# Side-chain substitutions in a minibinder against a Rhodoblastus protein

The target was a cyclic nucleotide-binding domain-containing protein from Rhodoblastus.

Target sequence: MSLESDVKALARLPIFSAFEPEALKLIAFAAEPVKFGAGDVLFRNGEVSDAGFLILSGSIMLDLGHGTMDNGKIVGPGALIGELALLAPTVHPSTAIARENATTLKLPRSLIRRVLEEFPESARRAREALRQEIEKFGDELDKARRAL

Starting binder sequence: DDEEKRLRLFKKAMEKFDKLAEPSLKRLKRRILRENPGIDEEELQKRLEPVMKIFREWFKAYIELNLLSDGDDIEEEADDMLRPITEFFLDTD

Predicted structure:
């Protein structure tokens, strides 16, 4: 996959929408492509995350239950698994298992931190975007209430 | 050093979040149950808990980004970093 294609895929993700183009190019250039075979585990529930994964091809099952095979959610190309792990240590709420051969772009938190240190305006824009998401938290609580 | 200072401020921010979140969630649950008496309290808790966990992770990311800024006055800026959660939890009532 080309660098230009990877930059476009990153730019479509909400977390990166505030990033300057040169910051996205650096992320795309330095990110690690990682392939998974069917049945491979990307990460396990309860593990501390240090990276997110952008799915480029294939599909991943997110298993939220304790070993039950019927409760997984399937995500495919364009999805970012572990979005918040890019910015802060998080605990994976699910086990991620490749359902088929999958190609991903691994985005380590250390890479994102280094890019934001080199691009202070992108960091400033990302902070404002996160502030706005925090202010919208009430809407998420209302959605959870209404789903009852 | 600066890394130790950043870690201390991060821990302080997360402690304040945790201190505010539990009482606010209780107040929100109480209001919802009062307005919707047919809702099972245990089921409501199961619905709200993941949302609060996600919010906590978003706040962690917000704090990490603020600590990356050039902050010779990081402690003075700590109260500003906490303002969004203070305002949110006070407005949840």
């Amino acid at each position: 996959m080309s660098l230009e294609s990877d930059v476009k895929a990153l730019a479509r993700l909400p977390i990166f929408s505030a990033f300057e183009p040169e910051a996205l190019k650096l992320i795309a250039f330095a990110a690690e492509p990682v392939k998974f075979g069917a049945g491979d585990v990307l990460f396990r529930n309860g593990e501390v995350s240090d990276a997110g994964f952008l799915i480029l091809s294939g599909s991943i099952m997110l298993d939220l239950g304790h070993g039950t095979m019927d409760n997984g959610k399937i995500v495919g190309p364009g999805a970012l698994i572990g979005e918040l792990a890019l910015l802060a240590p998080t605990v994976h709420p699910s086990t991620a298992i490749a359902r088929e051969n999958a190609t991903t772009l691994k985005l380590p938190r250390s890479l994102i931190r280094r890019v934001l240190e080199e691009f202070p305006e992108s960091a400033r824009r990302a902070r404002e975007a996160l502030r706005q998401e925090i202010e919208k938290f009430g809407d998420e609580l209302d959605k959870a209430r209404r789903a009852l | 050093d600066d890394e130790e200072k950043r870690l201390r401020l991060f821990k302080k921010a997360m402690e304040k979040f945790d201190k505010l979140a539990e009482p606010s969630l209780k107040r929100l649950k109480r209001r919802i149950l009062r307005e919707n008496p047919g809702i099972d309290e245990e089921e409501l808790q199961k619905r709200l808990e993941p949302v609060m966990k996600i919010f906590r992770e978003w706040f962690k990311a917000y704090i990490e980004l603020n600590l990356l800024s050039d902050g010779d006055d990081i402690e003075e800026e700590a109260d500003d970093m906490l303002r969004p959660i203070t305002e949110f939890f006070l407005d949840t009532d």

All structures and effects on binding described here were computed, and none was tested by experiment.

## 1. Lys60→Glu

In the starting design, the first reference, Lys60 of helix 2 lay against target Ala88 and hydrogen-bonded to the backbone of target Pro89. Glutamate greatly reduced predicted binding. The variant could not be placed reliably on the target, leaving the cause unclear, although glutamate cannot donate lysine's hydrogen bond.

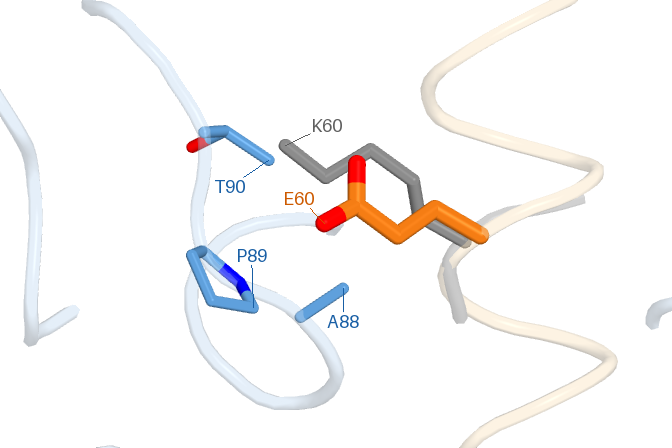
Lys60→Glu near target Ala88, Pro89 and Thr90, with the old side chain gray, the new one orange and target residues blue. Only one of the repeated predictions is pictured each time, with dashes for its possible hydrogen bonds; the discussion ignores those that don't recur across predictions.

## 2. Trp58→Met + Gly71→Leu + Phe88→Ser

Binder Trp58 in helix 2 touched target Leu84, Leu130 and Glu133, while Phe88 in helix 3 met target Gly138 and Leu141. Gly71, in a binder loop, had no steady partner. Predicted binding improved, and this variant became the reference.

Met58 contacted target Leu130, Glu133, Ile134 and Phe137, whereas neither other new residue made a lasting contact. Flexible methionine may have fitted this largely hydrophobic surface better than a rigid indole, but no substitution was tested alone.

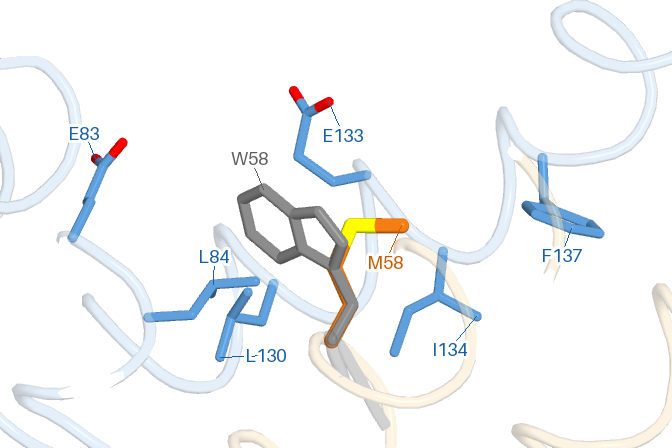
Trp58→Met among target Leu84, Leu130, Glu133, Ile134 and Phe137.

## 3. Pro84→Phe

Pro84 in binder helix 3 only grazed target Ile134. Phenylalanine improved predicted binding and was carried forward in the new reference. Its ring rested on target Glu135; elsewhere, binder Phe55 gained target Leu141 and binder Glu77 formed a salt bridge with target Arg127. Longer reach probably helped, as might removing proline from a helix.

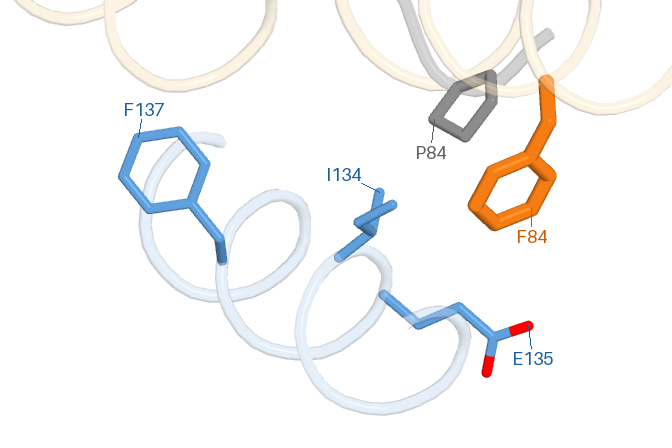
Pro84→Phe beside target Ile134, Glu135 and Phe137.

## 4. Ile39→Tyr + Glu64→His + Glu77→Phe

Binder loop residue Ile39 brushed target Leu148. Glu64 in helix 2 touched target Ala88 and paired with Arg113, while Glu77 in helix 3 paired with target Arg127. Together the substitutions sharply reduced predicted binding.

Tyr39 settled against target Leu148, but His64 scarcely reached target Leu87 and Phe77 found no steady partner. Removing two acids facing arginines may have been costly, though their individual effects were not separable.

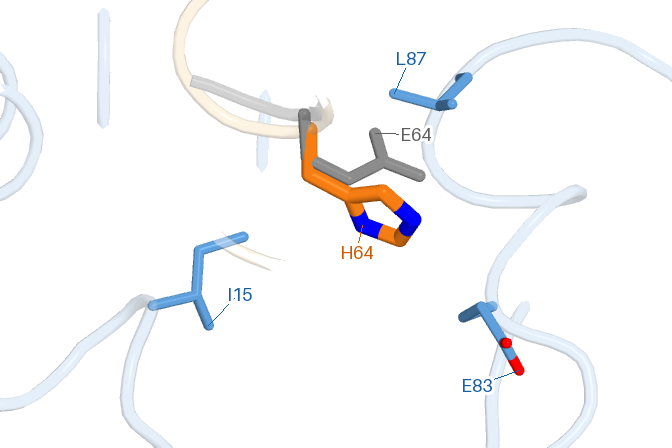
Glu64→His near target Ile15, Glu83 and Leu87, with the old binder overlaid on the new pose.

## 5. Phe89→Tyr

Phe89 in binder helix 3 lay over target Gly138. With tyrosine, predicted binding was essentially unchanged, and the reference stood. Tyr89 kept that contact and hydrogen-bonded to target Asp139, a bond that perhaps only repaid the cost of displacing water.

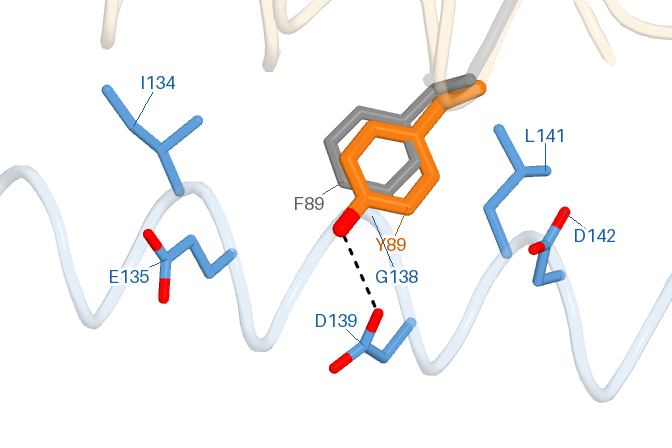
Phe89→Tyr near target Gly138, Asp139 and Leu141.

## 6. Ile54→Trp

Ile54 in binder helix 2 contacted target Phe137. Predicted binding was reduced by tryptophan. The indole reached target Ile134 as well, but binder Tyr62 lost its packing against target Arg131, and binder Glu77 parted from target Arg127. The added bulk may have unsettled the surrounding fit.

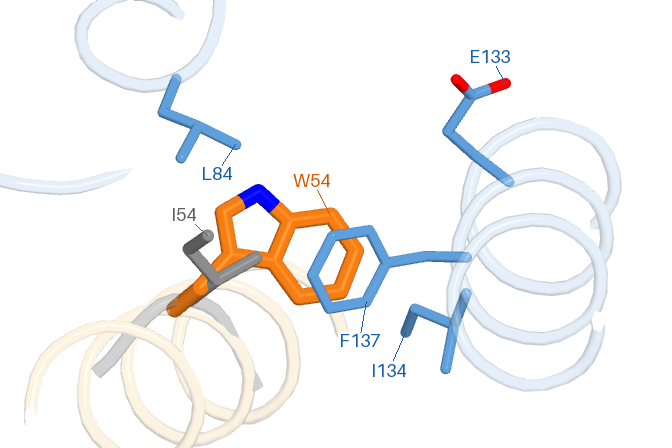
Ile54→Trp beside target Ile134 and Phe137.

## 7. Asn36→Tyr

Asn36, in a binder loop, made glancing contact with target Leu148. Tyrosine left predicted binding about the same and was not kept. It leaned on that leucine and hydrogen-bonded to its backbone, but contacts with a possibly mobile chain end may be worth little.

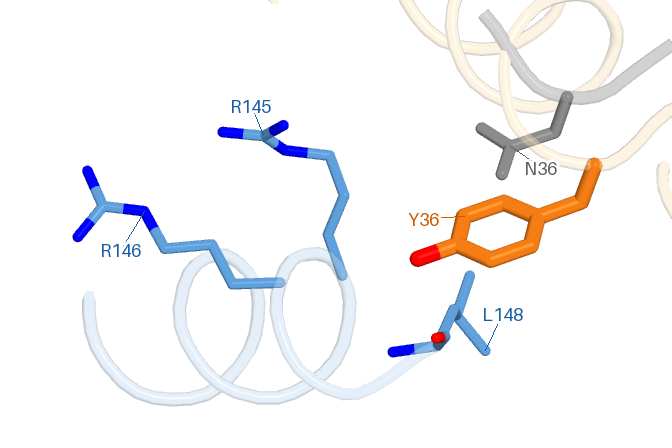
Asn36→Tyr near target Arg145, Arg146 and Leu148.

## 8. Glu57→Arg

Glu57 in binder helix 2 rested against target Thr90. Reversing its charge reduced predicted binding. Arg57 only skimmed target Leu84, Thr90 and Pro93, suggesting that the longer side chain had exchanged a settled contact for loose ones.

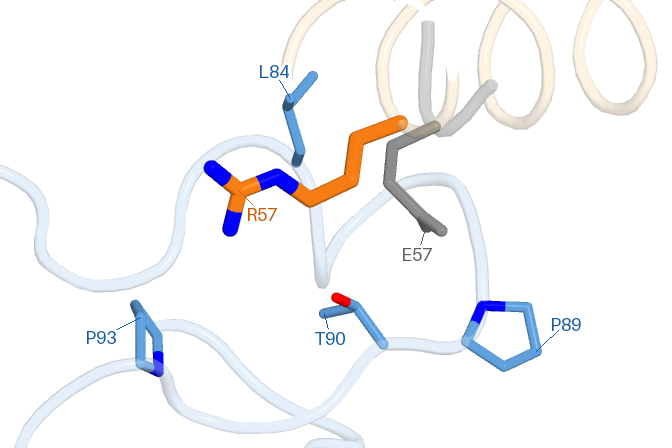
Glu57→Arg near target Leu84, Thr90 and Pro93.

## 9. Tyr62→Trp + Leu65→Trp + Phe84→Asn

In binder helix 2, Tyr62 lay against target Arg127 and Arg131, and Leu65 sat among target Leu87, Ala126, Arg127 and Leu130. Phe84 in helix 3 covered target Glu135. A large reduction in predicted binding followed these substitutions.

Both tryptophans touched more of the target, but the binder shifted and Asn84 hardly reached target Glu135. Two indoles a helical turn apart may have overfilled the interface, and shortening binder residue 84 could also have contributed.

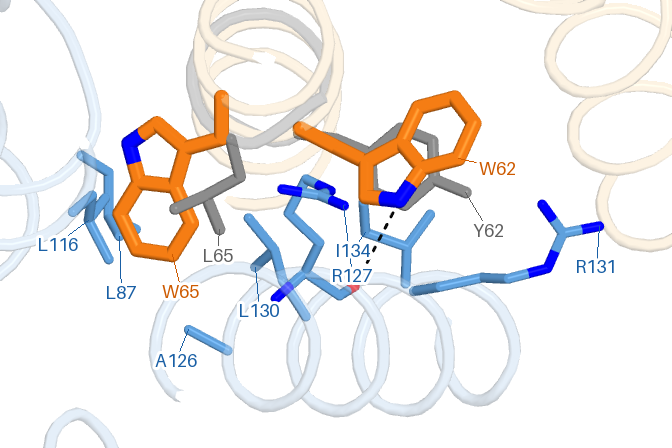
Tyr62→Trp and Leu65→Trp among target Leu87, Leu116, Arg127, Leu130 and Arg131.

## 10. Ala61→Phe + Tyr62→Trp + Glu64→Arg

Along binder helix 2, Ala61 touched target Leu87, Tyr62 met target Arg127 and Arg131, and Glu64 contacted target Ala88 and Arg113. Predicted binding was severely reduced. No dependable bound arrangement emerged, so crowding by the larger rings and repulsion between binder Arg64 and target Arg113 remained conjectures.

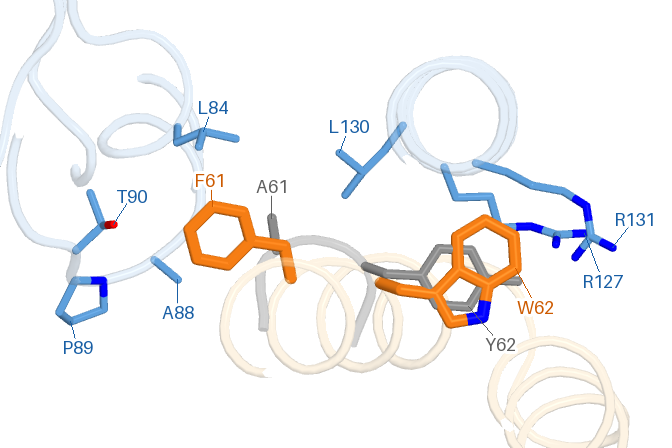
Ala61→Phe and Tyr62→Trp with target Leu84, Ala88, Arg127, Leu130 and Arg131.

## 11. Ser24→Ala

Ser24 in binder helix 1 had no persistent contact with the target. Alanine made no appreciable difference to predicted binding, and serine was retained. The new residue also stayed clear of the target, which probably explained the result.

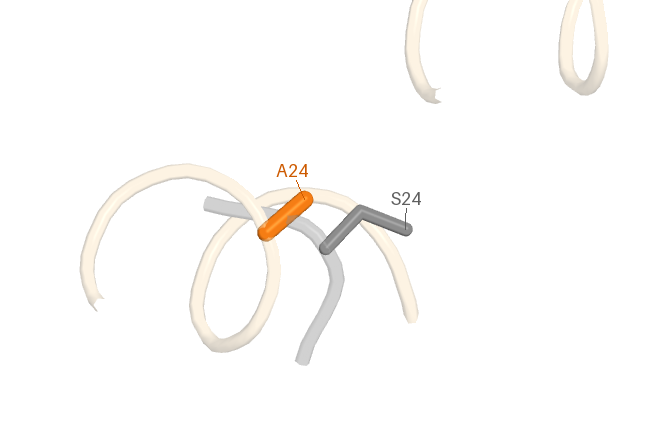
Ser24→Ala, with no target residue near enough to be drawn.

## 12. Glu64→Met

Glu64 in binder helix 2 touched target Ala88 and formed a salt bridge with Arg113. Predicted binding held roughly level with methionine, leaving the reference in place.

Met64 lay against target Glu83, Leu86 and Leu87. Binder Lys60 and Ala61 lost their contacts, while binder Glu3 gained a salt bridge with target Arg109. The original ion pair thus seemed replaceable when other contacts compensated.

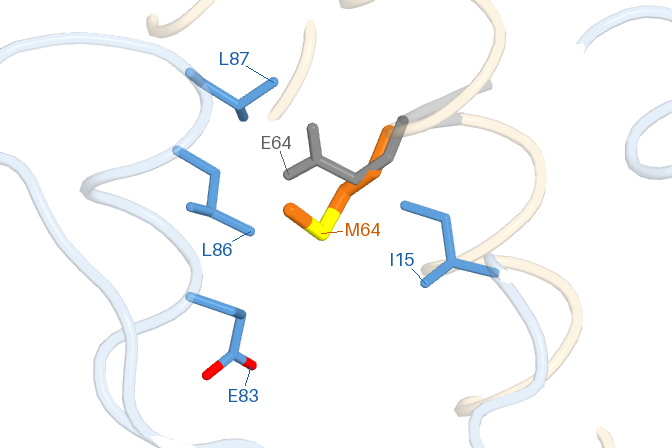
Glu64→Met near target Glu83, Leu86 and Leu87, with the old binder overlaid on the new pose.

## 13. Ala61→Phe

The methyl group of Ala61 in binder helix 2 met target Leu87. On its own, phenylalanine reduced predicted binding. The ring contacted target Leu87, Arg113 and Leu130, while binder Lys60 came away from target Ala88 and Pro89. A small residue here probably let the helix seat more closely.

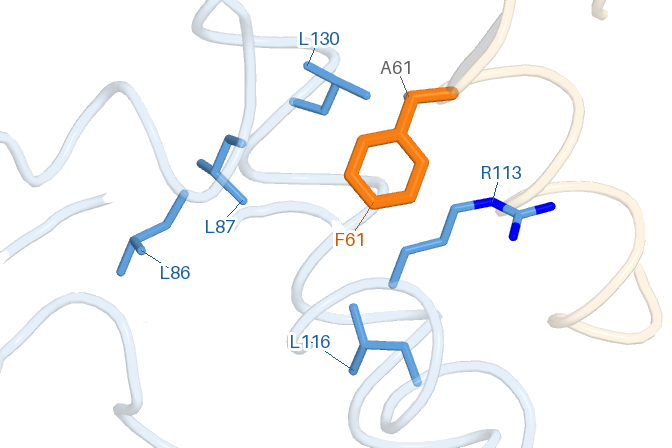
Ala61→Phe among target Leu87, Arg113 and Leu130, with the old binder overlaid on the new pose.

## 14. Leu68→Phe

Leu68 in binder helix 2 nestled against target Arg113, Leu116 and Glu117. The aromatic replacement reduced predicted binding. Phe68 met target Leu87, Ile112 and Leu116, and binder Lys60 and Ala61 lost their contacts. Those losses had been tolerated in variant 12, so a poorer fit of the ring itself was the likelier cause.

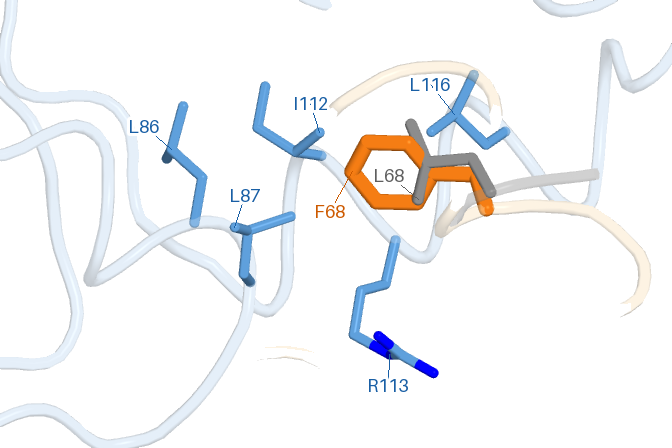
Leu68→Phe among target Leu87, Ile112 and Leu116, with the old binder overlaid on the new pose.

## 15. Phe84→Arg

Phe84 in binder helix 3 rested on target Glu135. Arginine left predicted binding effectively unchanged and was not adopted. It formed a salt bridge with that glutamate but also approached target Arg131, so attraction and repulsion may have cancelled.

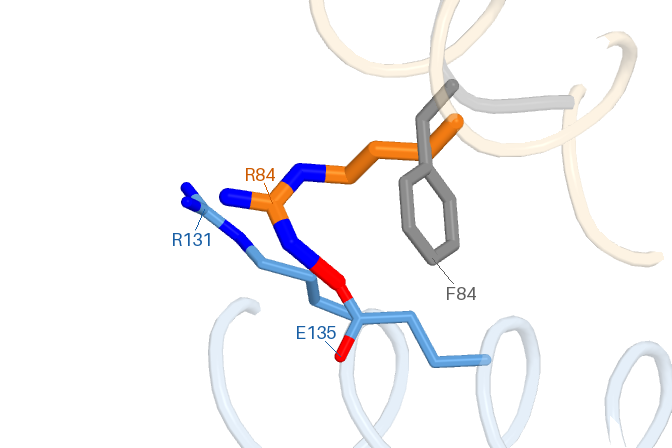
Phe84→Arg beside target Arg131 and Glu135.

## 16. Phe84→Tyr

The same binder ring, lying on target Glu135, next received a hydroxyl group. Predicted binding was much as before, and phenylalanine stayed. Tyr84 touched target Ile134 and Glu135 and hydrogen-bonded to the latter's backbone. Since phenylalanine, arginine and tyrosine fared alike, reach appeared to matter more than polar bonding.

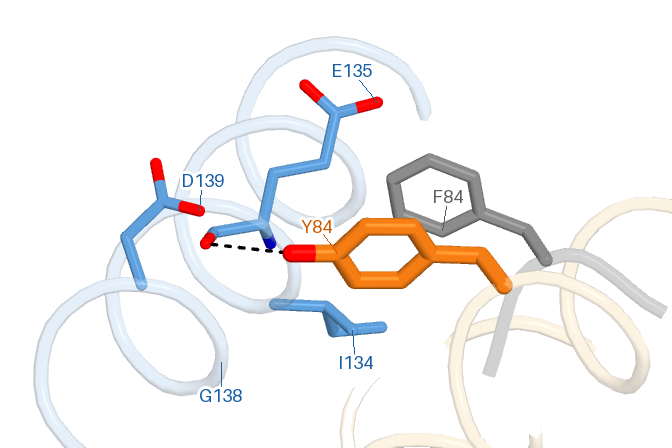
Phe84→Tyr beside target Ile134 and Glu135.

## 17. Asn36→Trp

Binder loop residue Asn36, in light contact with target Leu148, was changed to tryptophan. There was no clear change in predicted binding, and the reference remained. Trp36 lay against that leucine, while binder Ile32 lost target Arg145. As with tyrosine, covering the target's terminus seemed to offer little.

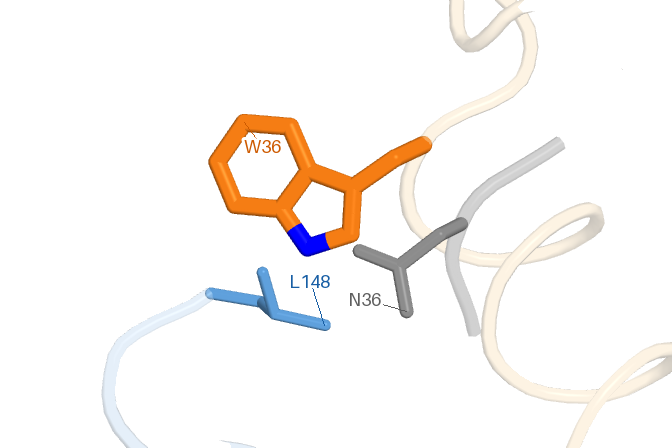
Asn36→Trp beside target Leu148.

## 18. Lys60→Glu

Lys60 in binder helix 2 still touched target Ala88 and bonded to the backbone of target Pro89. Made in the current reference, the glutamate substitution improved predicted binding and was kept.

Glu60 retained the contact with target Ala88 without the hydrogen bond, and binder Met58 gained target Leu84. The contrast with variant 1 suggested that the intervening substitutions had altered how the helix could settle, although the contacts did not fully explain the reversal.

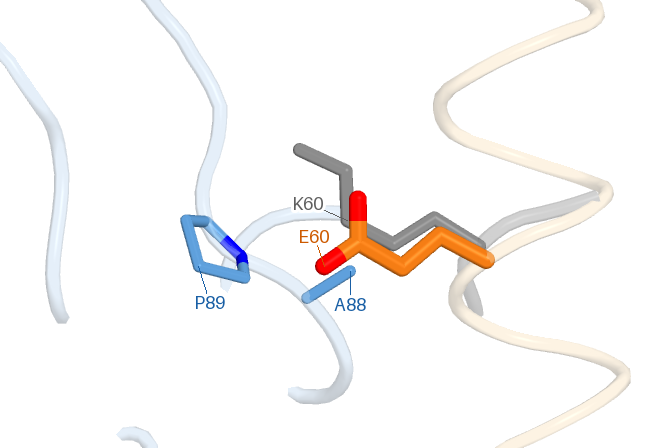
Lys60→Glu beside target Ala88 and Pro89.

## The final design and the target's preferences

Variant 18 was the best overall, with predicted binding greatly improved over the start and a confidently modelled interface. It carried Trp58→Met + Lys60→Glu + Gly71→Leu + Pro84→Phe + Phe88→Ser.

Final binder sequence: DDEEKRLRLFKKAMEKFDKLAEPSLKRLKRRILRENPGIDEEELQKRLEPVMKIFREMFEAYIELNLLSDLDDIEEEADDMLRFITESFLDTD

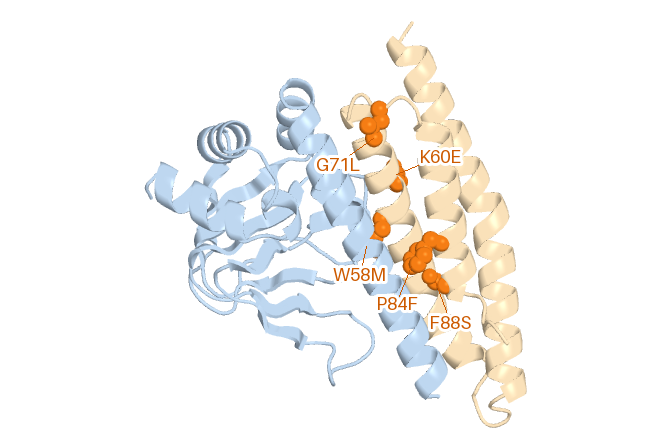
The final complex, with the target pale blue, the binder pale orange and side chains that differ from the start as orange spheres.

The predictions favored an interface carried by binder helix 2. Its Val51, Ile54, Phe55 and Met58 covered the hydrophobic surface around target Phe137, while its Ala61, Leu65 and Leu68 met target Leu87, Leu130 and Leu116. The preferred binder had a small residue at 61, aliphatic residues at 54 and 68, and a long side chain at 84 in helix 3 reaching target Glu135. Methionine at 58, tyrosine at 62 and leucine at 65 were supported only by combined substitutions.

Around this core, binder Glu64 paired with target Arg113, although methionine served about equally well, and binder Glu77 paired with target Arg127 and Arg131. Glutamate was preferred to arginine at binder position 57, and to lysine at 60 only in the later background. The predictions argued against larger aromatic side chains along the contact face of helix 2, and gave little reward for extra peripheral hydrogen bonds or contacts with the target's terminus.